A binder for this site faces a problem of mixed chemistry. The target, a surface-adhesin protein E-like domain-containing protein from the Telluria group, presents strands and loops where acidic side chains lie close to aromatic rings and exposed backbone. Covering the oily parts also takes water away from their polar neighbours, and a design has to balance the two effects.

The target sequence is: MKTAVLMLALAPCVALAGPWTTVAKDKDSTLLLDNKSVRKGDEGRKAWTMETFRKPQTAPDGKMYLSVRSLHLYACDAGTRTLLSQTFHADVLGKGEPVGTFKYEAYDPETIAPDSLQEKAWQAVCKKR

The starting design, a helical minibinder of 94 residues, is: SEEEELRRFLREVLRELEEFIEAAKEMDPEELKREIKKFSKRLKKKVREEKKKMKDESVYRKLSQVRIHLHVAYQGEDLQVLKILASLVKSYLA

Structure prediction before any mutation:
């Protein structure tokens, strides 16, 4: 809990990320992308996504949430993504009180599975001009 | 089925978590921090390998939650996160 404190960001727009576009969904969740958040980073493209759920989920500090905004670094050539940060919200669609923020250091990149919801987000981020 | 494999894997994860949490009672604070990091890192690797076998989104999401919790425990050297994870895994197995 105390070890996952939100780092002060130079980009306040992280908390005010723009309108969300649905990129994929299944029976339990919807995955959205903030198209205006896509930025070139050191090793690929960074982008904010959101997952919003029909049923409550458990955050790493044990608090319940219905949506989470996640910042990933997408290595577009390698087909991987690295989780950088998450902010959990009490209500759907990033609404309600933020219940916690976690910043991840040295999170291992993961391969994006073909035909997954995550692949749809990767395609939307990496296929942009 | 992927659900049967997930349950088998999560029972193994839960056993390892409970054994570690019990052993942690015998560790001094500095030893505990080192051992939390080592345990969490090792189990993260096992979860990563298990995720590669899975295509079912529900199964994949549960394994992703387990990996995220392990990373938070790893990064923060935080035994409470491992206890929360044990409860979460129990709920998946219920």
């Amino acid at each position: 809990m105390k070890t996952a404190v939100l780092m002060l960001a130079l980009a306040p727009c992280v908390a005010l990320a723009g309108p969300w576009t649905t990129v994929a969904k299944d029976k339990d969740s919807t995955l959205l992308l903030d198209n205006k958040s896509v930025r070139k980073g050191d090793e690929g493209r960074k982008a904010w996504t959101m997952e919003t759920f029909r049923k409550p989920q458990t955050a790493p500090d044990g608090k319940m949430y219905l949506s989470v905004r996640s910042l990933h670094l997408y290595a577009c050539d390698a087909g991987t993504r690295t989780l950088l940060s998450q902010t959990f919200h009490a209500d759907v669609l990033g609404k309600g009180e933020p219940v916690g923020t976690f910043k991840y250091e040295a999170y291992d990149p993961e391969t994006i599975a073909p035909d997954s919801l995550q692949e749809k987000a990767w395609q939307a981020v990496c296929k942009k001009r | 089925s992927e659900e049967e494999e997930l349950r088998r894997f999560l029972r193994e994860v839960l056993r390892e978590l409970e054994e570690f949490i019990e052993a942690a009672k015998e560790m001094d604070p500095e030893e505990l921090k080192r051992e939390i990091k080592k345990f969490s890192k090792r189990l993260k690797k096992k979860v990563r390998e298990e995720k590669k076998k899975m295509k079912d989104e529900s199964v994949y999401r549960k394994l992703s939650q387990v990996r995220i919790h392990l990373h938070v425990a790893y990064q923060g050297e935080d035994l409470q996160v491992l206890k929360i994870l044990a409860s979460l895994v129990k709920s998946y197995l219920a």

Every structure and every effect on binding described here is computed, not measured. Each trial makes one replacement in the parent sequence, meaning the best design up to that point, and is judged against it.

What happens with arginine in place of Gln75, a residue on the binder's third helix that hydrogen-bonds to the backbone of target Lys103 and Glu105 and rests against Glu105? The replacement is predicted to weaken binding greatly, so glutamine stays. Arginine forms a salt bridge with Glu105 but gives up the backbone bonds. Elsewhere, binder Tyr60 loses its hydrogen bond to target Glu110, and binder Val72 its contact with target Phe102. An exposed charge pair is probably a poor exchange for an amide that fits the backbone.

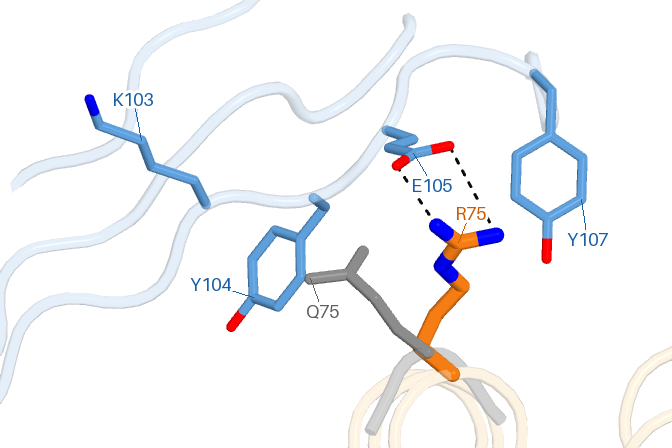
Arginine (orange) in place of binder Gln75 (gray), with target Lys103, Tyr104, Glu105 and Tyr107 in blue. In every panel, a dashed line is a polar contact in that particular model; the discussion ignores those that don't recur across predictions.

Ile68, on the same binder helix, lies against target Leu83 and Tyr104. How does phenylalanine fare in its place? It scores far below the parent sequence and is dropped. The ring keeps both partners and also reaches target Pro60, Gln86 and Phe88, while binder Arg61 gains a salt bridge and binder Tyr60 loses its hydrogen bond. Touching more residues need not mean fitting better, and the rigid ring may be too bulky for this spot.

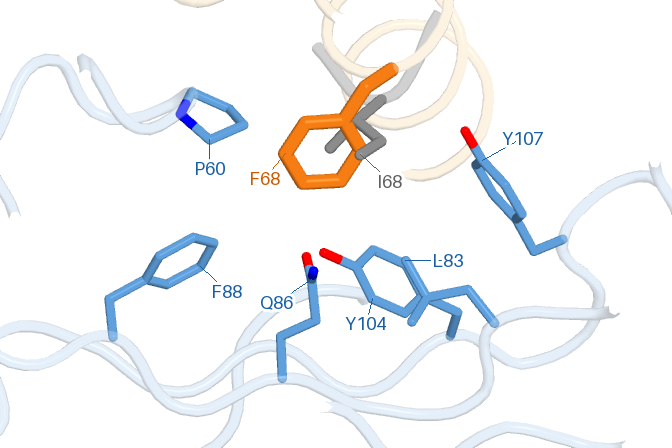
Phenylalanine in place of binder Ile68, among target Pro60, Leu83, Gln86, Phe88 and Tyr104.

What about serine in place of Glu57? This third-helix glutamate leans on target Leu117, hydrogen-bonds to its backbone, and sits near the like charge of target Asp26. The replacement is predicted to boost binding and enters the parent sequence. Serine nestles against Asp26 and hydrogen-bonds to it. Binder Arg61 gains a salt bridge to target Glu51 and binder Val72 meets target Tyr104, although binder Tyr60 and Arg67 lose hydrogen bonds. The likely benefit is that repulsion between carboxylates gives way to a hydroxyl that can partner the acid.

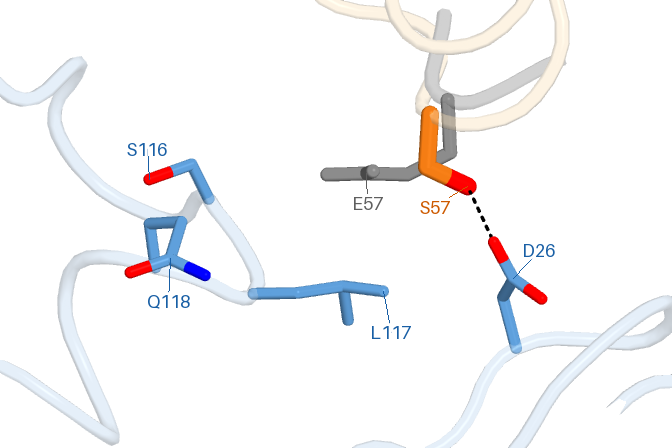
Serine in place of binder Glu57, beside target Asp26, Ser116, Leu117 and Gln118.

Further along that helix, Val72 now touches target Pro60, Phe102 and Tyr104. What does methionine do in its place? The calculation strongly disfavors it, and valine remains. Methionine meets the same residues, and binder Gln65 loses a hydrogen bond to the backbone of target Thr58. These contacts explain little of so large a drop, though a long, flexible chain may sit badly where a compact one fits.

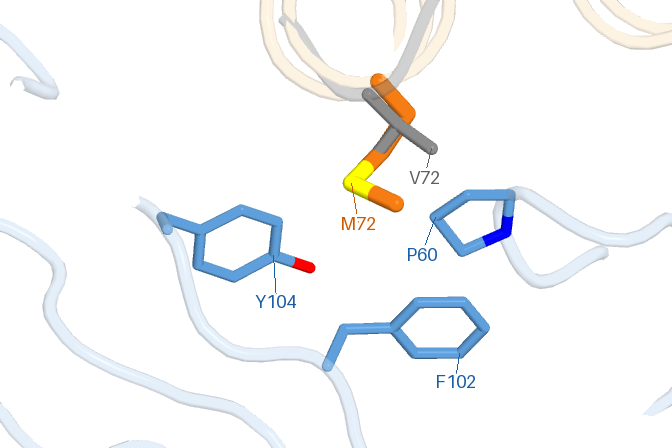
Methionine in place of binder Val72, with target Pro60, Phe102 and Tyr104.

How does the design respond to threonine in place of Arg61? From the third helix, this arginine forms salt bridges with target Asp26, Asp28 and Glu51, hydrogen-bonds to Ser29 and lies against Phe53. The variant is inferior by the score and is set aside. Threonine only grazes Phe53, and binder Gln65 and Val72 also lose contacts. A short, neutral side chain presumably has neither the reach nor the charge to engage this acidic cluster.

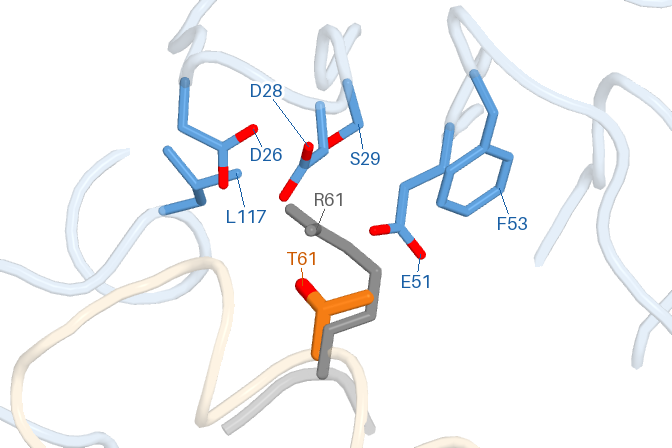
Threonine in place of binder Arg61, with target Asp26, Asp28, Ser29, Glu51 and Phe53.

Another arginine on that helix forms salt bridges with target Asp108 and Glu110. What comes of lysine in place of this Arg67? The replacement is predicted to strengthen binding and is carried forward. Lysine keeps both salt bridges and settles against target Tyr107. Its slimmer tip may make it easier to combine charge pairing with ring contact, though arginine also touches that ring in the starting design, so the explanation is tentative.

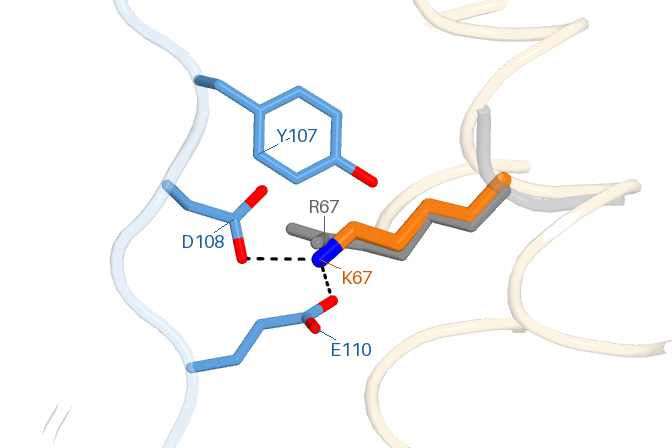
Lysine in place of binder Arg67, near target Tyr107, Asp108 and Glu110.

In the current parent sequence, Gln65 of the third helix only brushes target Thr58 and Tyr65. Where does a variant with methionine in its place rank? It scores below the parent sequence, which keeps its glutamine. Methionine makes similarly faint contact with those residues and with target Pro60. The contacts give no clear reason, but glutamine hydrogen-bonds to the target in several related models, an option that methionine largely lacks.

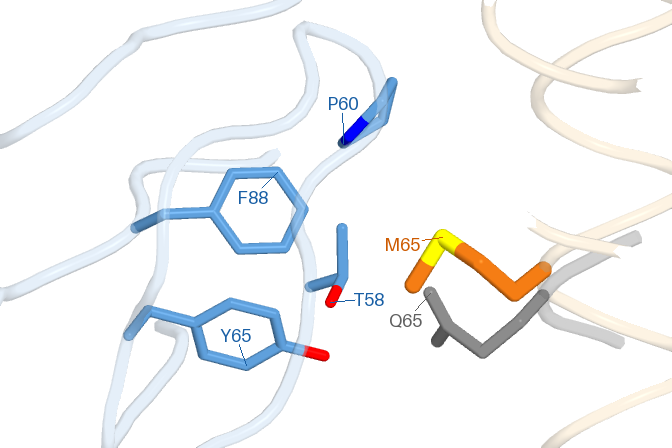
Methionine in place of binder Gln65, with target Thr58, Pro60, Tyr65 and Phe88.

What follows from valine in place of Ile68, the binder residue now lying against target Leu83, Tyr104 and Tyr107? The calculation favors this replacement, and it joins Ser57 and Lys67 in the parent sequence. Valine, one carbon smaller, lets go of Leu83 but keeps both tyrosines, and binder Gln65 gains a hydrogen bond to target Gln57. Together with the phenylalanine trial, this suggests that less bulk here lets the helix seat more comfortably.

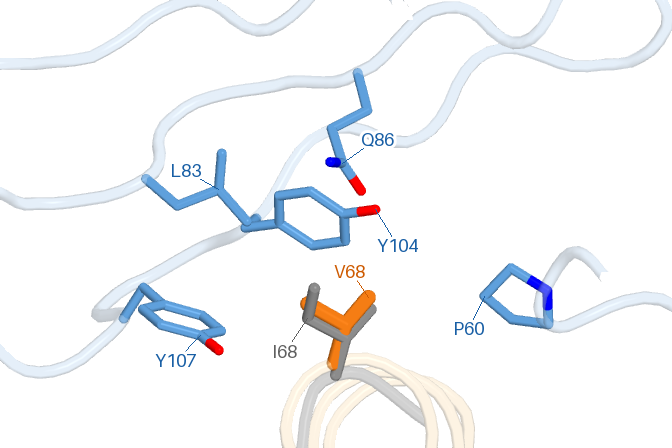
Valine in place of binder Ile68, among target Pro60, Leu83, Gln86, Tyr104 and Tyr107.

On the binder's fourth helix, Leu88 has only glancing contact with target Thr58. What is the effect of asparagine in its place? Predicted binding is about the same, so leucine is retained. Asparagine sits more fully against Thr58, and binder Ser58 gains hydrogen bonds to target Lys27 and Asp28, while binder Lys67 slips off target Tyr107. These shifts may offset one another, or may simply matter little.

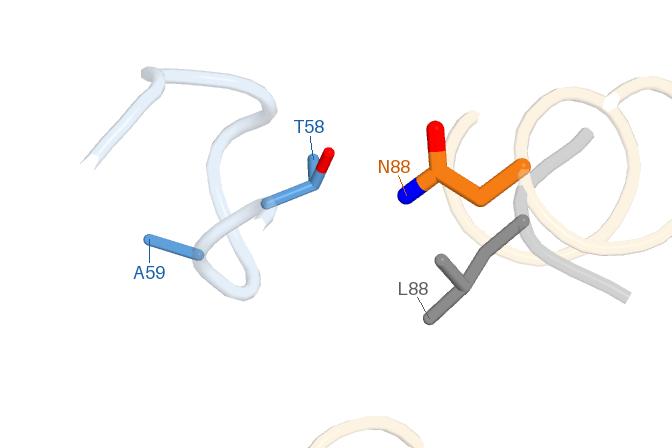
Asparagine in place of binder Leu88, beside target Thr58 and Ala59.

What if the binder carries tyrosine in place of Lys67, which rests on target Tyr107 and Glu110 and pairs its charge with Asp108 and Glu110? This is predicted to diminish binding, and lysine stays. Tyrosine still touches Tyr107 and hydrogen-bonds to Asp108, but the salt bridges vanish, as does the one from binder Arg48 to Asp108. Binder Gln65 also switches its hydrogen bond from target Gln57 to target Tyr65. The acidic loop appears to want a positive charge, which ring contact cannot replace.

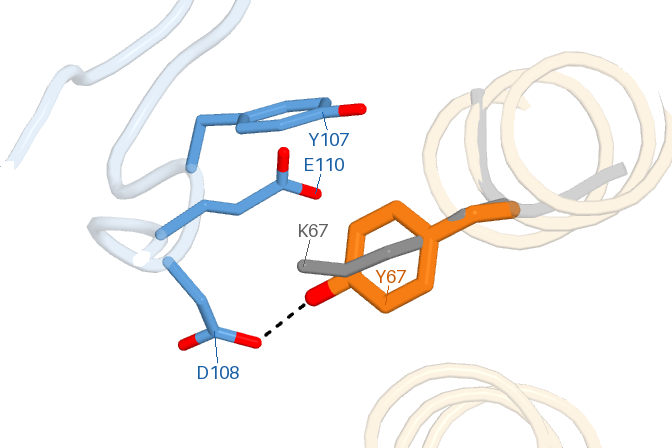
Tyrosine in place of binder Lys67, near target Tyr107, Asp108 and Glu110.

Tyr60, on the binder's third helix, now leans against target Gln118. How does isoleucine do in its place? It scores about level with the parent sequence and is not adopted. Isoleucine makes no lasting contact with the target, which suggests that the tyrosine's contact contributes little.

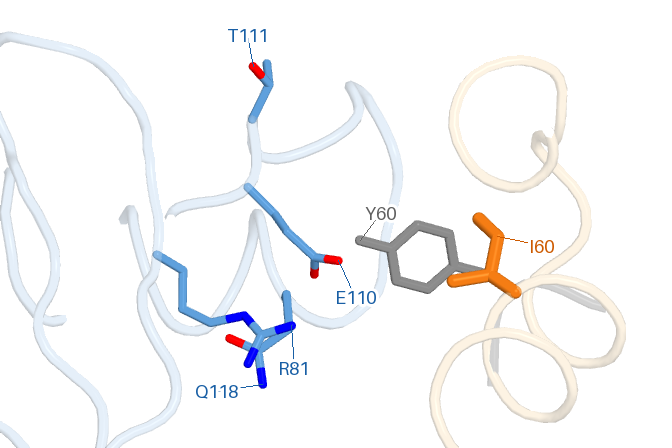
Isoleucine in place of binder Tyr60, with target Arg81, Glu110, Thr111 and Gln118.

With Lys67 and Val68 now in the binder, what does methionine do in place of Val72, which here touches target Pro60 and Phe102? The variant is far inferior by the score, and valine is kept. Methionine holds both contacts and adds target Tyr104, while binder Gln65 gains a hydrogen bond to target Tyr65. Lost contacts cannot explain this result, but a large penalty in both backgrounds points to the size or shape of the side chain.

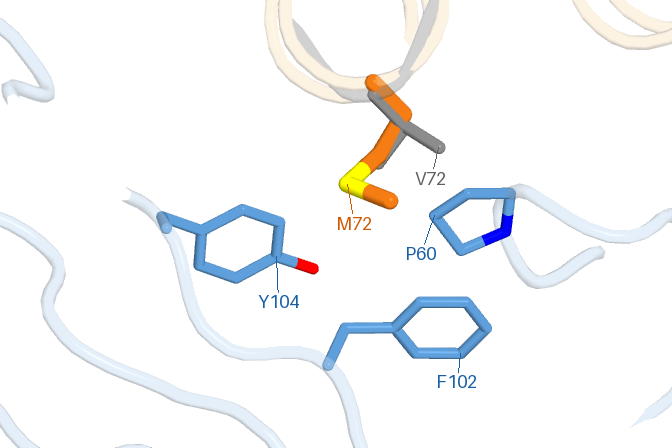
Methionine in place of binder Val72, shown against target Pro60, Phe102 and Tyr104.

Over on the binder's second helix, Lys44 just skims target Asp108. What does arginine bring in its place? The calculation has no real preference, and the parent sequence stands. Arginine finds no stable partner on the target, so this position probably lies too far toward the rim for the choice between these cations to count.

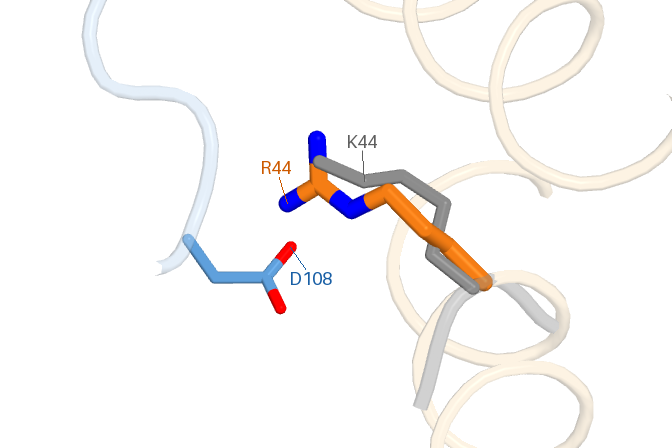
Arginine in place of binder Lys44, near target Asp108.

One helical turn along, binder Arg48 forms a salt bridge with target Asp108 and hydrogen-bonds to the backbone of Pro109. What is the result of histidine in its place? Predicted binding hardly moves, and arginine remains. Histidine only lightly touches target Asp108, Pro109 and Glu110, but binder Lys44 takes up a salt bridge with Asp108. The neighbour may be covering for the lost charge.

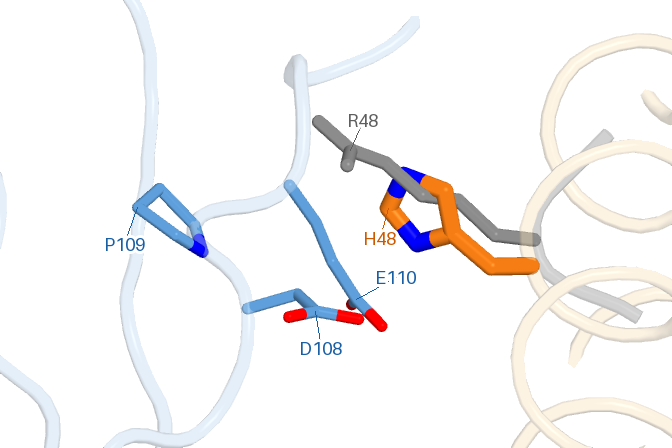
Histidine in place of binder Arg48, with target Asp108, Pro109 and Glu110.

And how does lysine fare in place of Arg48, given the same links to target Asp108 and Pro109? The two designs score about alike, so the parent sequence is unchanged. Lysine lies against Asp108 and preserves the salt bridge, though not the backbone hydrogen bond. Since histidine also does without that bond, it seems dispensable.

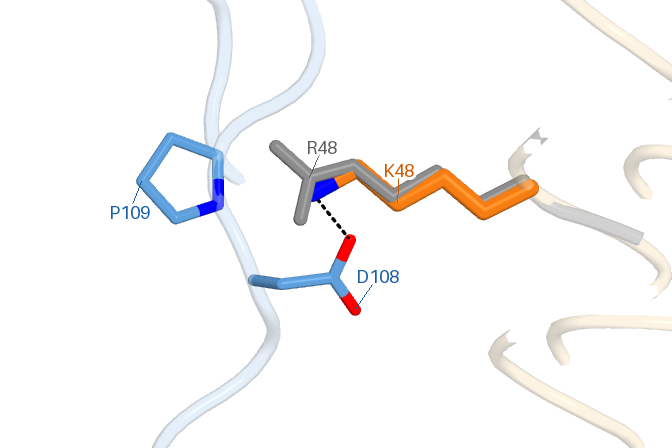
Lysine in place of binder Arg48, beside target Asp108 and Pro109.

Ile84, on the binder's fourth helix, rests against a target loop at Asp61 and Gly62. What happens with lysine in its place? The replacement is predicted to weaken binding and is left out. Lysine touches the same residues without forming a salt bridge to Asp61, and binder Gln65 gains a hydrogen bond to target Tyr65. A branched, nonpolar side chain may cover this loop better than a flexible one whose charge goes unpaired.

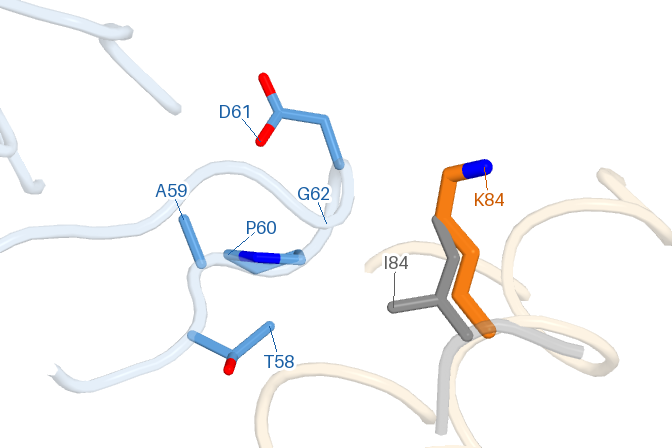
Lysine in place of binder Ile84, along target Thr58, Ala59, Pro60, Asp61 and Gly62.

The best design overall carries serine in place of Glu57, lysine in place of Arg67 and valine in place of Ile68. It scores far above the starting design, and its interface is predicted with confidence.

Its sequence is: SEEEELRRFLREVLRELEEFIEAAKEMDPEELKREIKKFSKRLKKKVREEKKKMKDSSVYRKLSQVKVHLHVAYQGEDLQVLKILASLVKSYLA

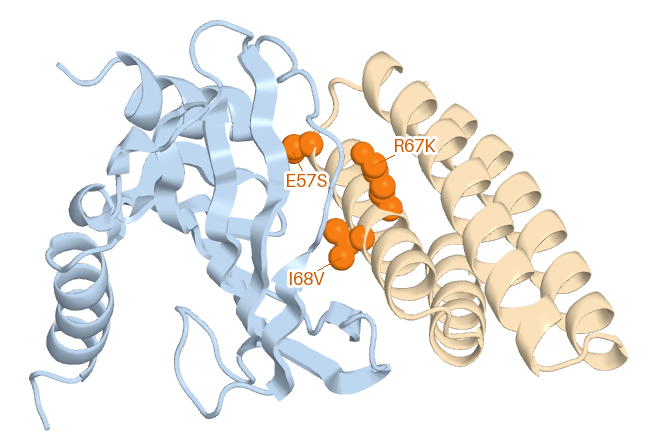
The whole final complex, with the target in pale blue, the binder in pale orange and the side chains that differ from the start as orange spheres.

For this target, the predictions favor an interface carried by the binder's third helix, with compact nonpolar residues at its centre. Valine suits both positions 68 and 72, the first against target Tyr104 and Tyr107 and the second against target Pro60 and Phe102. Binder His69 and His71 touch the same patch, though no trial tests them. Around this centre, the calculation prefers serine at 57 beside target Asp26, arginine at 61 for target Asp26 and Asp28, and lysine at 67 for target Asp108 and Glu110. It also favors glutamine at 75 to hold the target's backbone, glutamine at 65, and isoleucine at 84 on the fourth helix. Binder positions 44, 48, 60 and 88 tolerate the replacements tried.

The predictions argue against extra bulk at binder positions 68 and 72, an acid at 57, methionine at 65, and loss of the positive side chain at 61 or 67. They also discourage adding a cation merely because a target acid is near, since at both 75 and 84 the neutral residue scores above the charged one.